Engineer: A threonine in a cysteine-rich loop sits at the heart of this site on NapF, an alphaproteobacterial ferredoxin-type protein.
The target is MSHKPARRSFLRGRFTRSNVMRPPGALTPDDFAETCTKCDACIKACPEAIIFHDEDGLPKVDLAKGECTFCGVCASVCEPEAILPASGWNWRAKPTSSCLNLQGITCRTCEDQCEQRAIRFRPQLNGRADITFDSDSCIGCGACAAACPAGAVAFHQVTPQHSEEKPC
The starting 75-residue minibinder is QELERRIRRGRRRVRRLTRRYMRFPRRIAREDGEDLSEDEIKAKALDISLMTIGNMYKNPEVRRVLIEEALRVLQ

Co-folded model of the target and the binder:
Amino acid sequence: MSHKPARRSFLRGRFTRSNVMRPPGALTPDDFAETCTKCDACIKACPEAIIFHDEDGLPKVDLAKGECTFCGVCASVCEPEAILPASGWNWRAKPTSSCLNLQGITCRTCEDQCEQRAIRFRPQLNGRADITFDSDSCIGCGACAAACPAGAVAFHQVTPQHSEEKPC
Amino acid sequence: QELERRIRRGRRRVRRLTRRYMRFPRRIAREDGEDLSEDEIKAKALDISLMTIGNMYKNPEVRRVLIEEALRVLQ
């Protein structure tokens, strides 16, 4: 019988492989890994200084460190074309259970930072507040995450990840 | 009012970002040994600011006000 650890090890493997945030315009995960030369040009050039090395030395974006302004500089300095000019960014912000409002501490900092008005607070009768993030209005810039005092903003991808190009 | 507050905050943000975008082309030019004029550095910073404003602010009147702010910084 196998030595499989609990479900926890299986779930960690899946999350690790699927969720690295690359600079805007990066190729698909496999193509990016094959094309990126790890030259660090995008890391050095990012005006917001939000691009770092992942575990394999590939560039990743950390929106807890600052916002992405979608300026396109990372693509412009990427000589191997692992990052291309693009109009799309499929990451969107969502709150986590660490949000201070869920703990009875009033905080509206993320709503104040969101130019898209994608974040709304709804006071509740019990003195707490509900917070909602509208993924359709969100552009994924991370201004809310960088400003959150509790680190309570995470990101998720909104584009379906099916094999939609199957010919039949 | 809410809109006026957001415009004031947007103007402060654009001033900060536009000044930061001046440092990027200066740093790259010095590291590469290139002689970029001050006007070329300002033009590159403006291009970055315009892209940023266009992507982060969708209301045309707000964009116009913020573009004017970026131009003031770069004078």

Analyst: That is the target's T69. All structures and outcomes here are computed, and none has been measured. Mutations are in the binder, contact partners are in NapF, and each design is compared with the incumbent, the best so far.

Engineer: How does N55D affect recognition of the target?

Analyst: Predicted recognition is essentially the same. On helix 2, the asparagine donates a hydrogen bond to the F70 backbone. Aspartate cannot, but still rests against F70, so that bond seems dispensable. The starting design remains the incumbent.

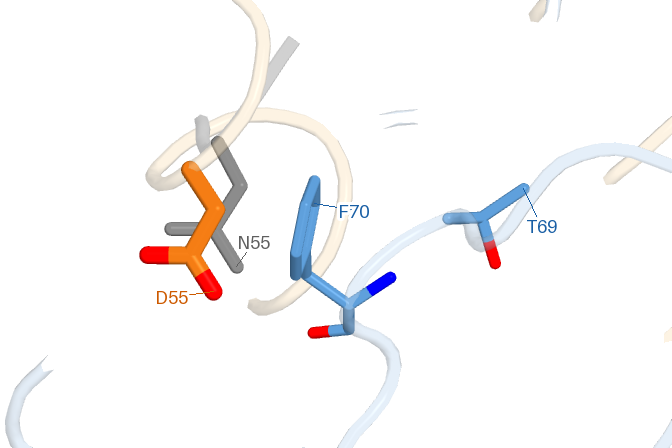
N55D near the target's T69 and F70, with the old side chain gray, the new one orange and target residues blue. Each close-up shows one of several predicted models, with close polar atoms joined by dashes; a bond that most other predictions lack is treated as absent in the text.

Engineer: Is binding gained or reduced with T52A?

Analyst: Neither, as modelled. This helix 2 threonine touches and hydrogen-bonds to T69. Alanine keeps only the touch, suggesting the hydroxyl is optional.

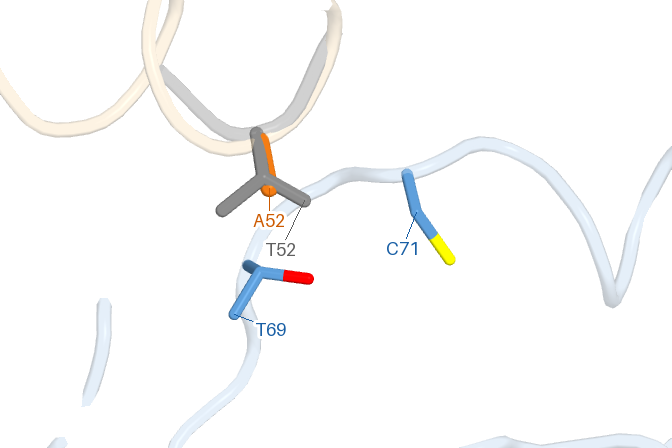
T52A with the target's T69 and C71.

Engineer: Does T52Y favour or disfavour complex formation?

Analyst: It is predicted to disfavour it. Tyrosine also meets T69 without the hydrogen bond. Since alanine tolerates that loss, the ring's bulk is the likelier problem.

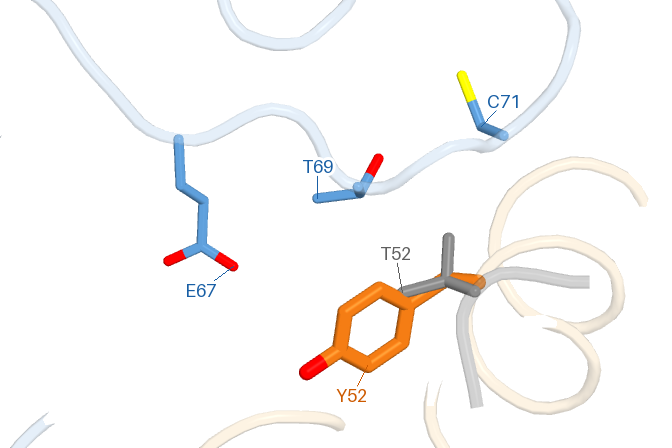
T52Y with the target's E67, T69 and C71.

Engineer: Were the binder to carry Y21L, how would it fare?

Analyst: Likely on par with the incumbent. On helix 1, leucine keeps tyrosine's contact with P47 but loses its hydrogen bond to T69. The binder's F24 leaves A45 and V73 while its R27 settles against A45 and C46, perhaps compensating.

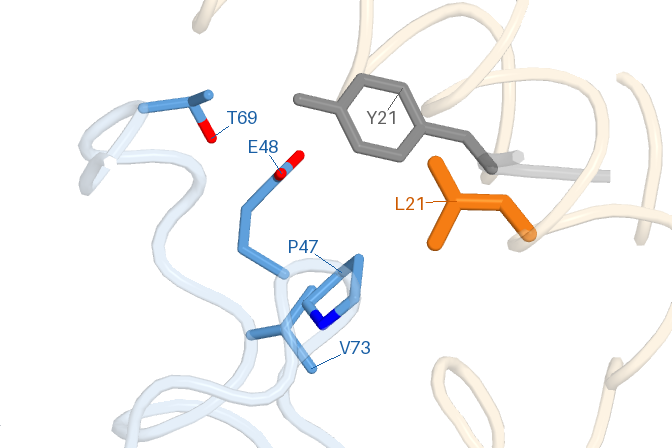
Y21L with the target's P47, E48, T69 and V73.

Engineer: What does E2Q do to recognition?

Analyst: Recognition is predicted to suffer. At the start of helix 1, glutamate forms a salt bridge with R117. Glutamine, similar in size but neutral, merely touches it, so the charge probably matters.

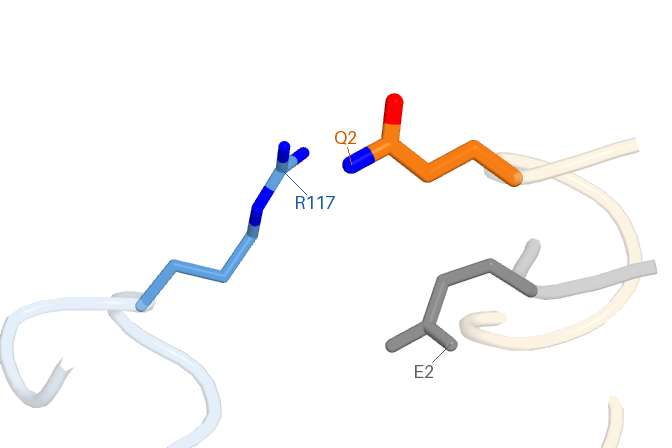
E2Q with the target's R117.

Engineer: Do we gain or lose binding with R20K?

Analyst: We gain a great deal in predicted binding, and this becomes the incumbent. Lysine keeps this helix 1 position's salt bridge to E48 and adds contact with P47, while the binder's T52 gains a hydrogen bond to the T69 backbone. The slimmer side chain may fit more snugly beside the proline.

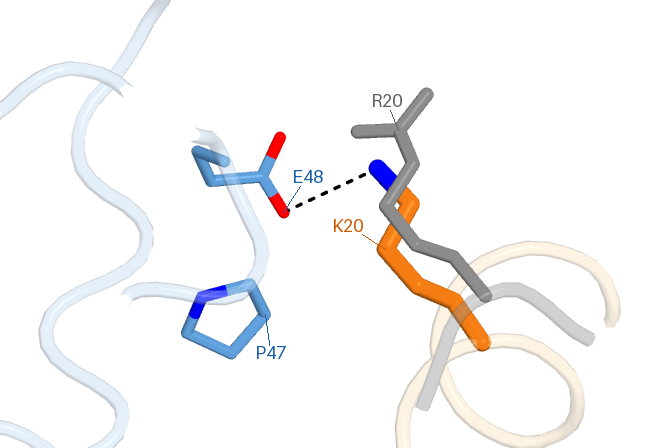
R20K with the target's P47 and E48.

Engineer: Is complex formation helped or hindered by R6H?

Analyst: Neither, by prediction, so arginine stays. On helix 1, it forms a salt bridge with E115 but lies near the similarly charged R117. Histidine touches and hydrogen-bonds to E115, so losing both attraction and repulsion may even out.

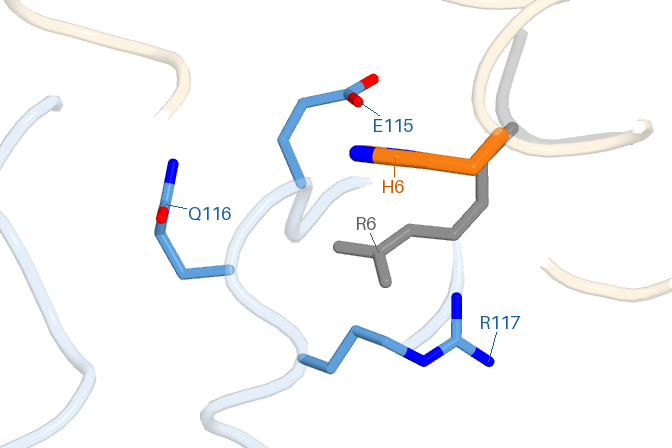
R6H with the target's E115, Q116 and R117.

Engineer: How would T52D compare with the incumbent?

Analyst: Likely far worse. Threonine nestles against T69 and bonds to its backbone, whereas aspartate yields no reliable bound structure. There are no new contacts to interpret, but burying a charge against this loop could be costly.

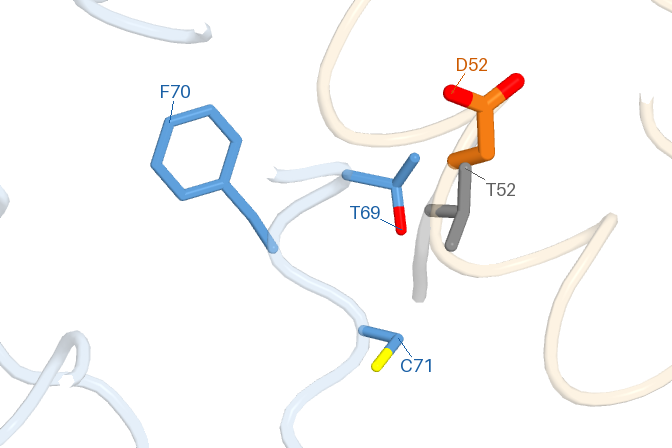
T52D with the target's T69, F70 and C71.

Engineer: Can you explain the effect of M56F on recognition?

Analyst: Predicted recognition suffers badly. This helix 2 methionine lies against T69, with its backbone hydrogen-bonded to Q116. Phenylalanine keeps both and adds I139 and C141, so the contacts don't explain the drop. A rigid ring may fit less comfortably than a flexible chain.

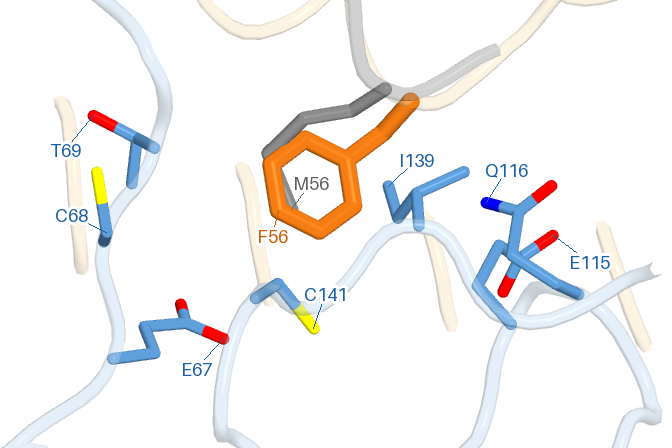
M56F with target residues including T69, Q116, I139 and C141.

Engineer: Does binding rise or fall with I48N?

Analyst: It rises in the prediction, giving a new incumbent that also retains K20. On helix 2, isoleucine leans on C71 and V73. Asparagine instead hydrogen-bonds to the C71 backbone, suggesting that this loop edge suits a polar partner.

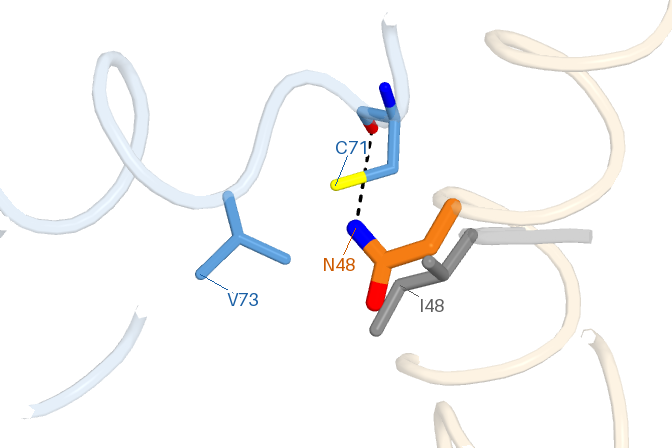
I48N with the target's C71 and V73.

Engineer: Is the complex favoured or disfavoured by T52S?

Analyst: Neither, as computed, and threonine stays. Serine gives up the packing against T69 but keeps the bond to its backbone. Across the variants here, being small and uncharged appears to be what counts.

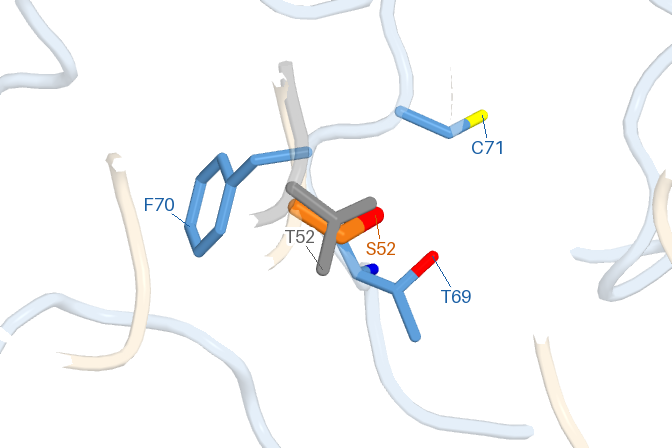
T52S with the target's T69, F70 and C71.

Engineer: Suppose the binder carries M56E. How does it fare?

Analyst: Likely worse. Methionine touches T69 and I139 in this incumbent. Glutamate keeps I139 and the backbone bond to Q116 but loses T69, and the binder's Y57 parts from E115. This spot seems to prefer a side chain both flexible and nonpolar.

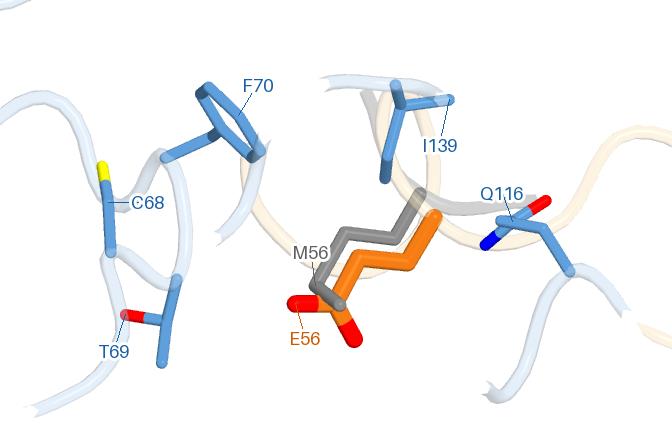
M56E with target residues including T69, Q116 and I139.

Engineer: How does recognition respond to K20Y?

Analyst: It looks essentially the same in the prediction, so lysine stays. Tyrosine gives up the E48 salt bridge, but lies against C46 and P47 and hydrogen-bonds to the A45 backbone. Other contacts come and go, including a new salt bridge from the binder's R5 to D112, so the changes may balance.

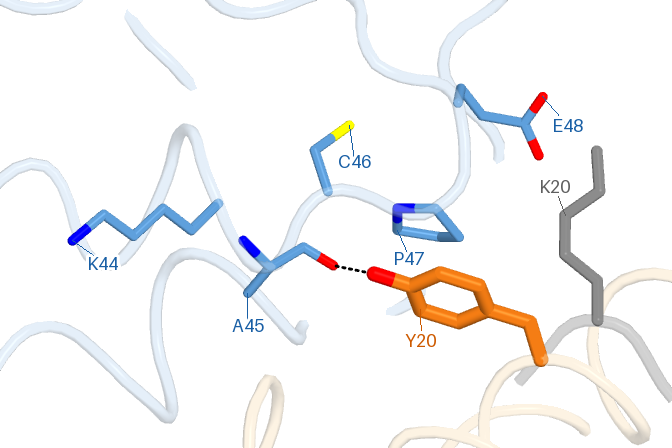
K20Y with the target's K44, A45, C46, P47 and E48.

Engineer: Is binding strengthened or weakened by F24H?

Analyst: Strengthened, as modelled, and it joins K20 and N48 in the new incumbent. On helix 1, phenylalanine touches only A45. Histidine also reaches C46 and P47 and hydrogen-bonds to the backbone of K44 and A45. The binder's I28 now touches K44, and its D32 forms a salt bridge there. A polar ring seems well suited to this exposed backbone.

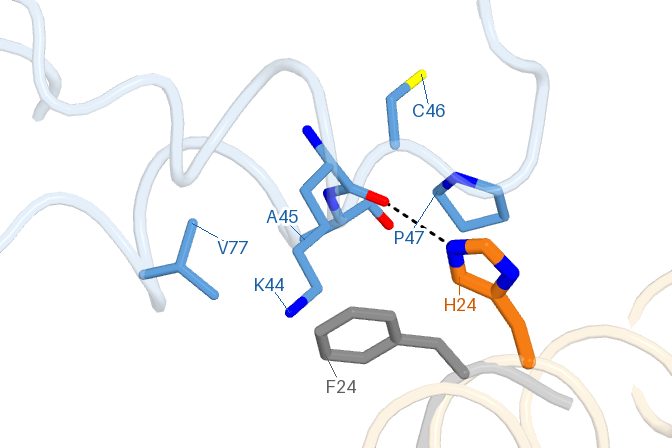
F24H with target residues including K44, A45, C46 and P47.

Engineer: Does Y21K encourage or discourage complex formation?

Analyst: It is predicted to discourage it strongly. Lysine keeps tyrosine's P47 contact and T69 hydrogen bond, even adding a salt bridge to E48, but loses C71. The binder's K20 also leaves P47, and its H24 loses the bond to A45. Disturbing these neighbours may outweigh the new charge pair.

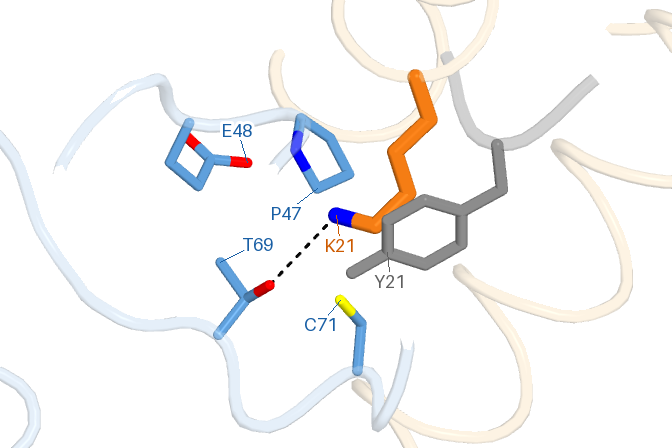
Y21K with the target's P47, E48, T69 and C71.

Engineer: With R13Y, where would the binder stand?

Analyst: Likely level with the incumbent, which stays. This helix 1 arginine pairs with E67 in the starting design, but now only grazes Q113 and E115. Tyrosine touches and hydrogen-bonds to E67 with no evident benefit, suggesting a tolerant position.

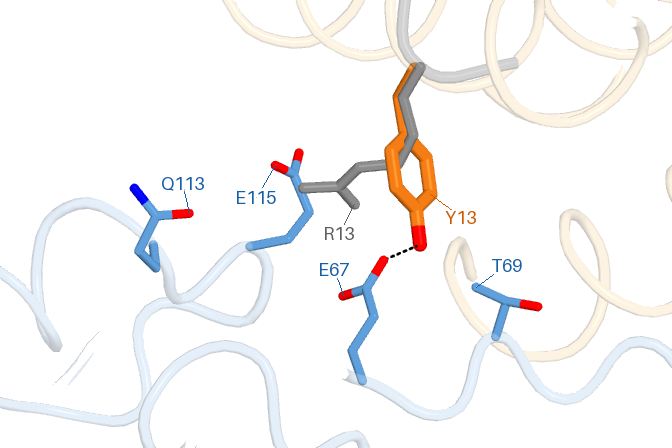
R13Y with the target's E67, T69, Q113 and E115.

Engineer: What is the effect of Y21M on recognition?

Analyst: Predicted recognition suffers. Methionine touches P47 and V73, losing C71 and the T69 hydrogen bond, and the binder shifts. Despite new bonds around D112, its K20 loses the E48 salt bridge and its H24 the bond to A45. Leucine manages without the T69 bond in the starting design, so tyrosine may matter more for positioning these newer neighbours.

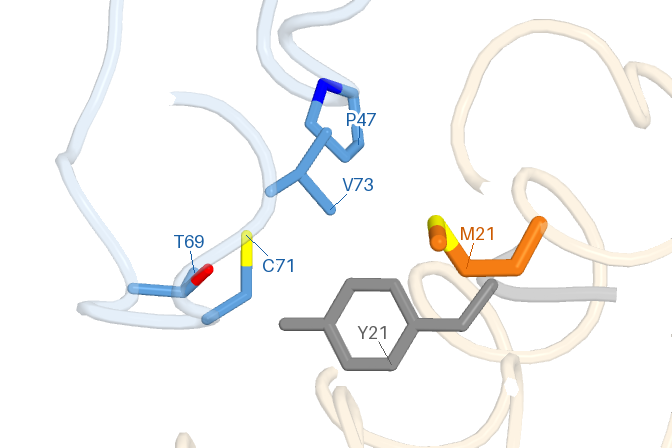
Y21M with the target's P47, T69, C71 and V73.

Engineer: Which design is best overall?

Analyst: The one combining R20K, I48N and F24H. It is predicted to bind far better than the start, with a confidently modelled interface.
Its sequence is QELERRIRRGRRRVRRLTRKYMRHPRRIAREDGEDLSEDEIKAKALDNSLMTIGNMYKNPEVRRVLIEEALRVLQ

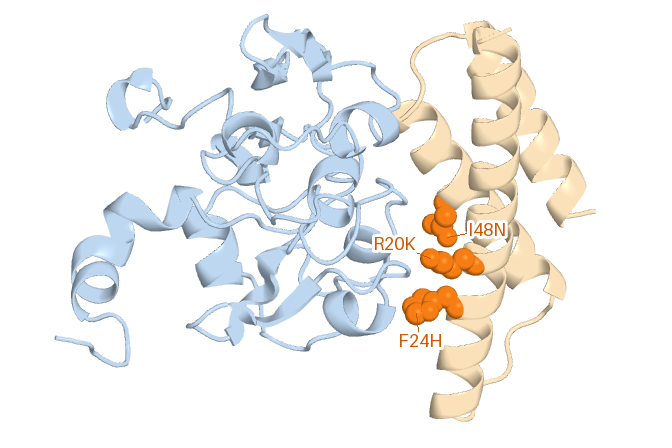
The final complex, with the target pale blue, the binder pale orange and side chains that differ from the start as orange spheres.

Engineer: What does this target want from a binder?

Analyst: Around NapF's T69 loop, the predictions favour a small, uncharged residue at binder position 52, flexible methionine at 56, and asparagine at 48 to bond with the C71 backbone. Along the target's K44 to E48, they favour histidine at 24 for backbone hydrogen bonds and lysine over arginine at 20, although tyrosine does about as well as lysine. Tyrosine at 21 spans P47 and the T69 loop, and glutamate at 2 pairs with R117. Binder positions 6, 13 and 55 tolerate the substitutions tried.

The predictions argue against a large ring or negative charge at 52 or 56, removing the charge at 2, and lysine or methionine at 21 alongside the binder's K20 and H24.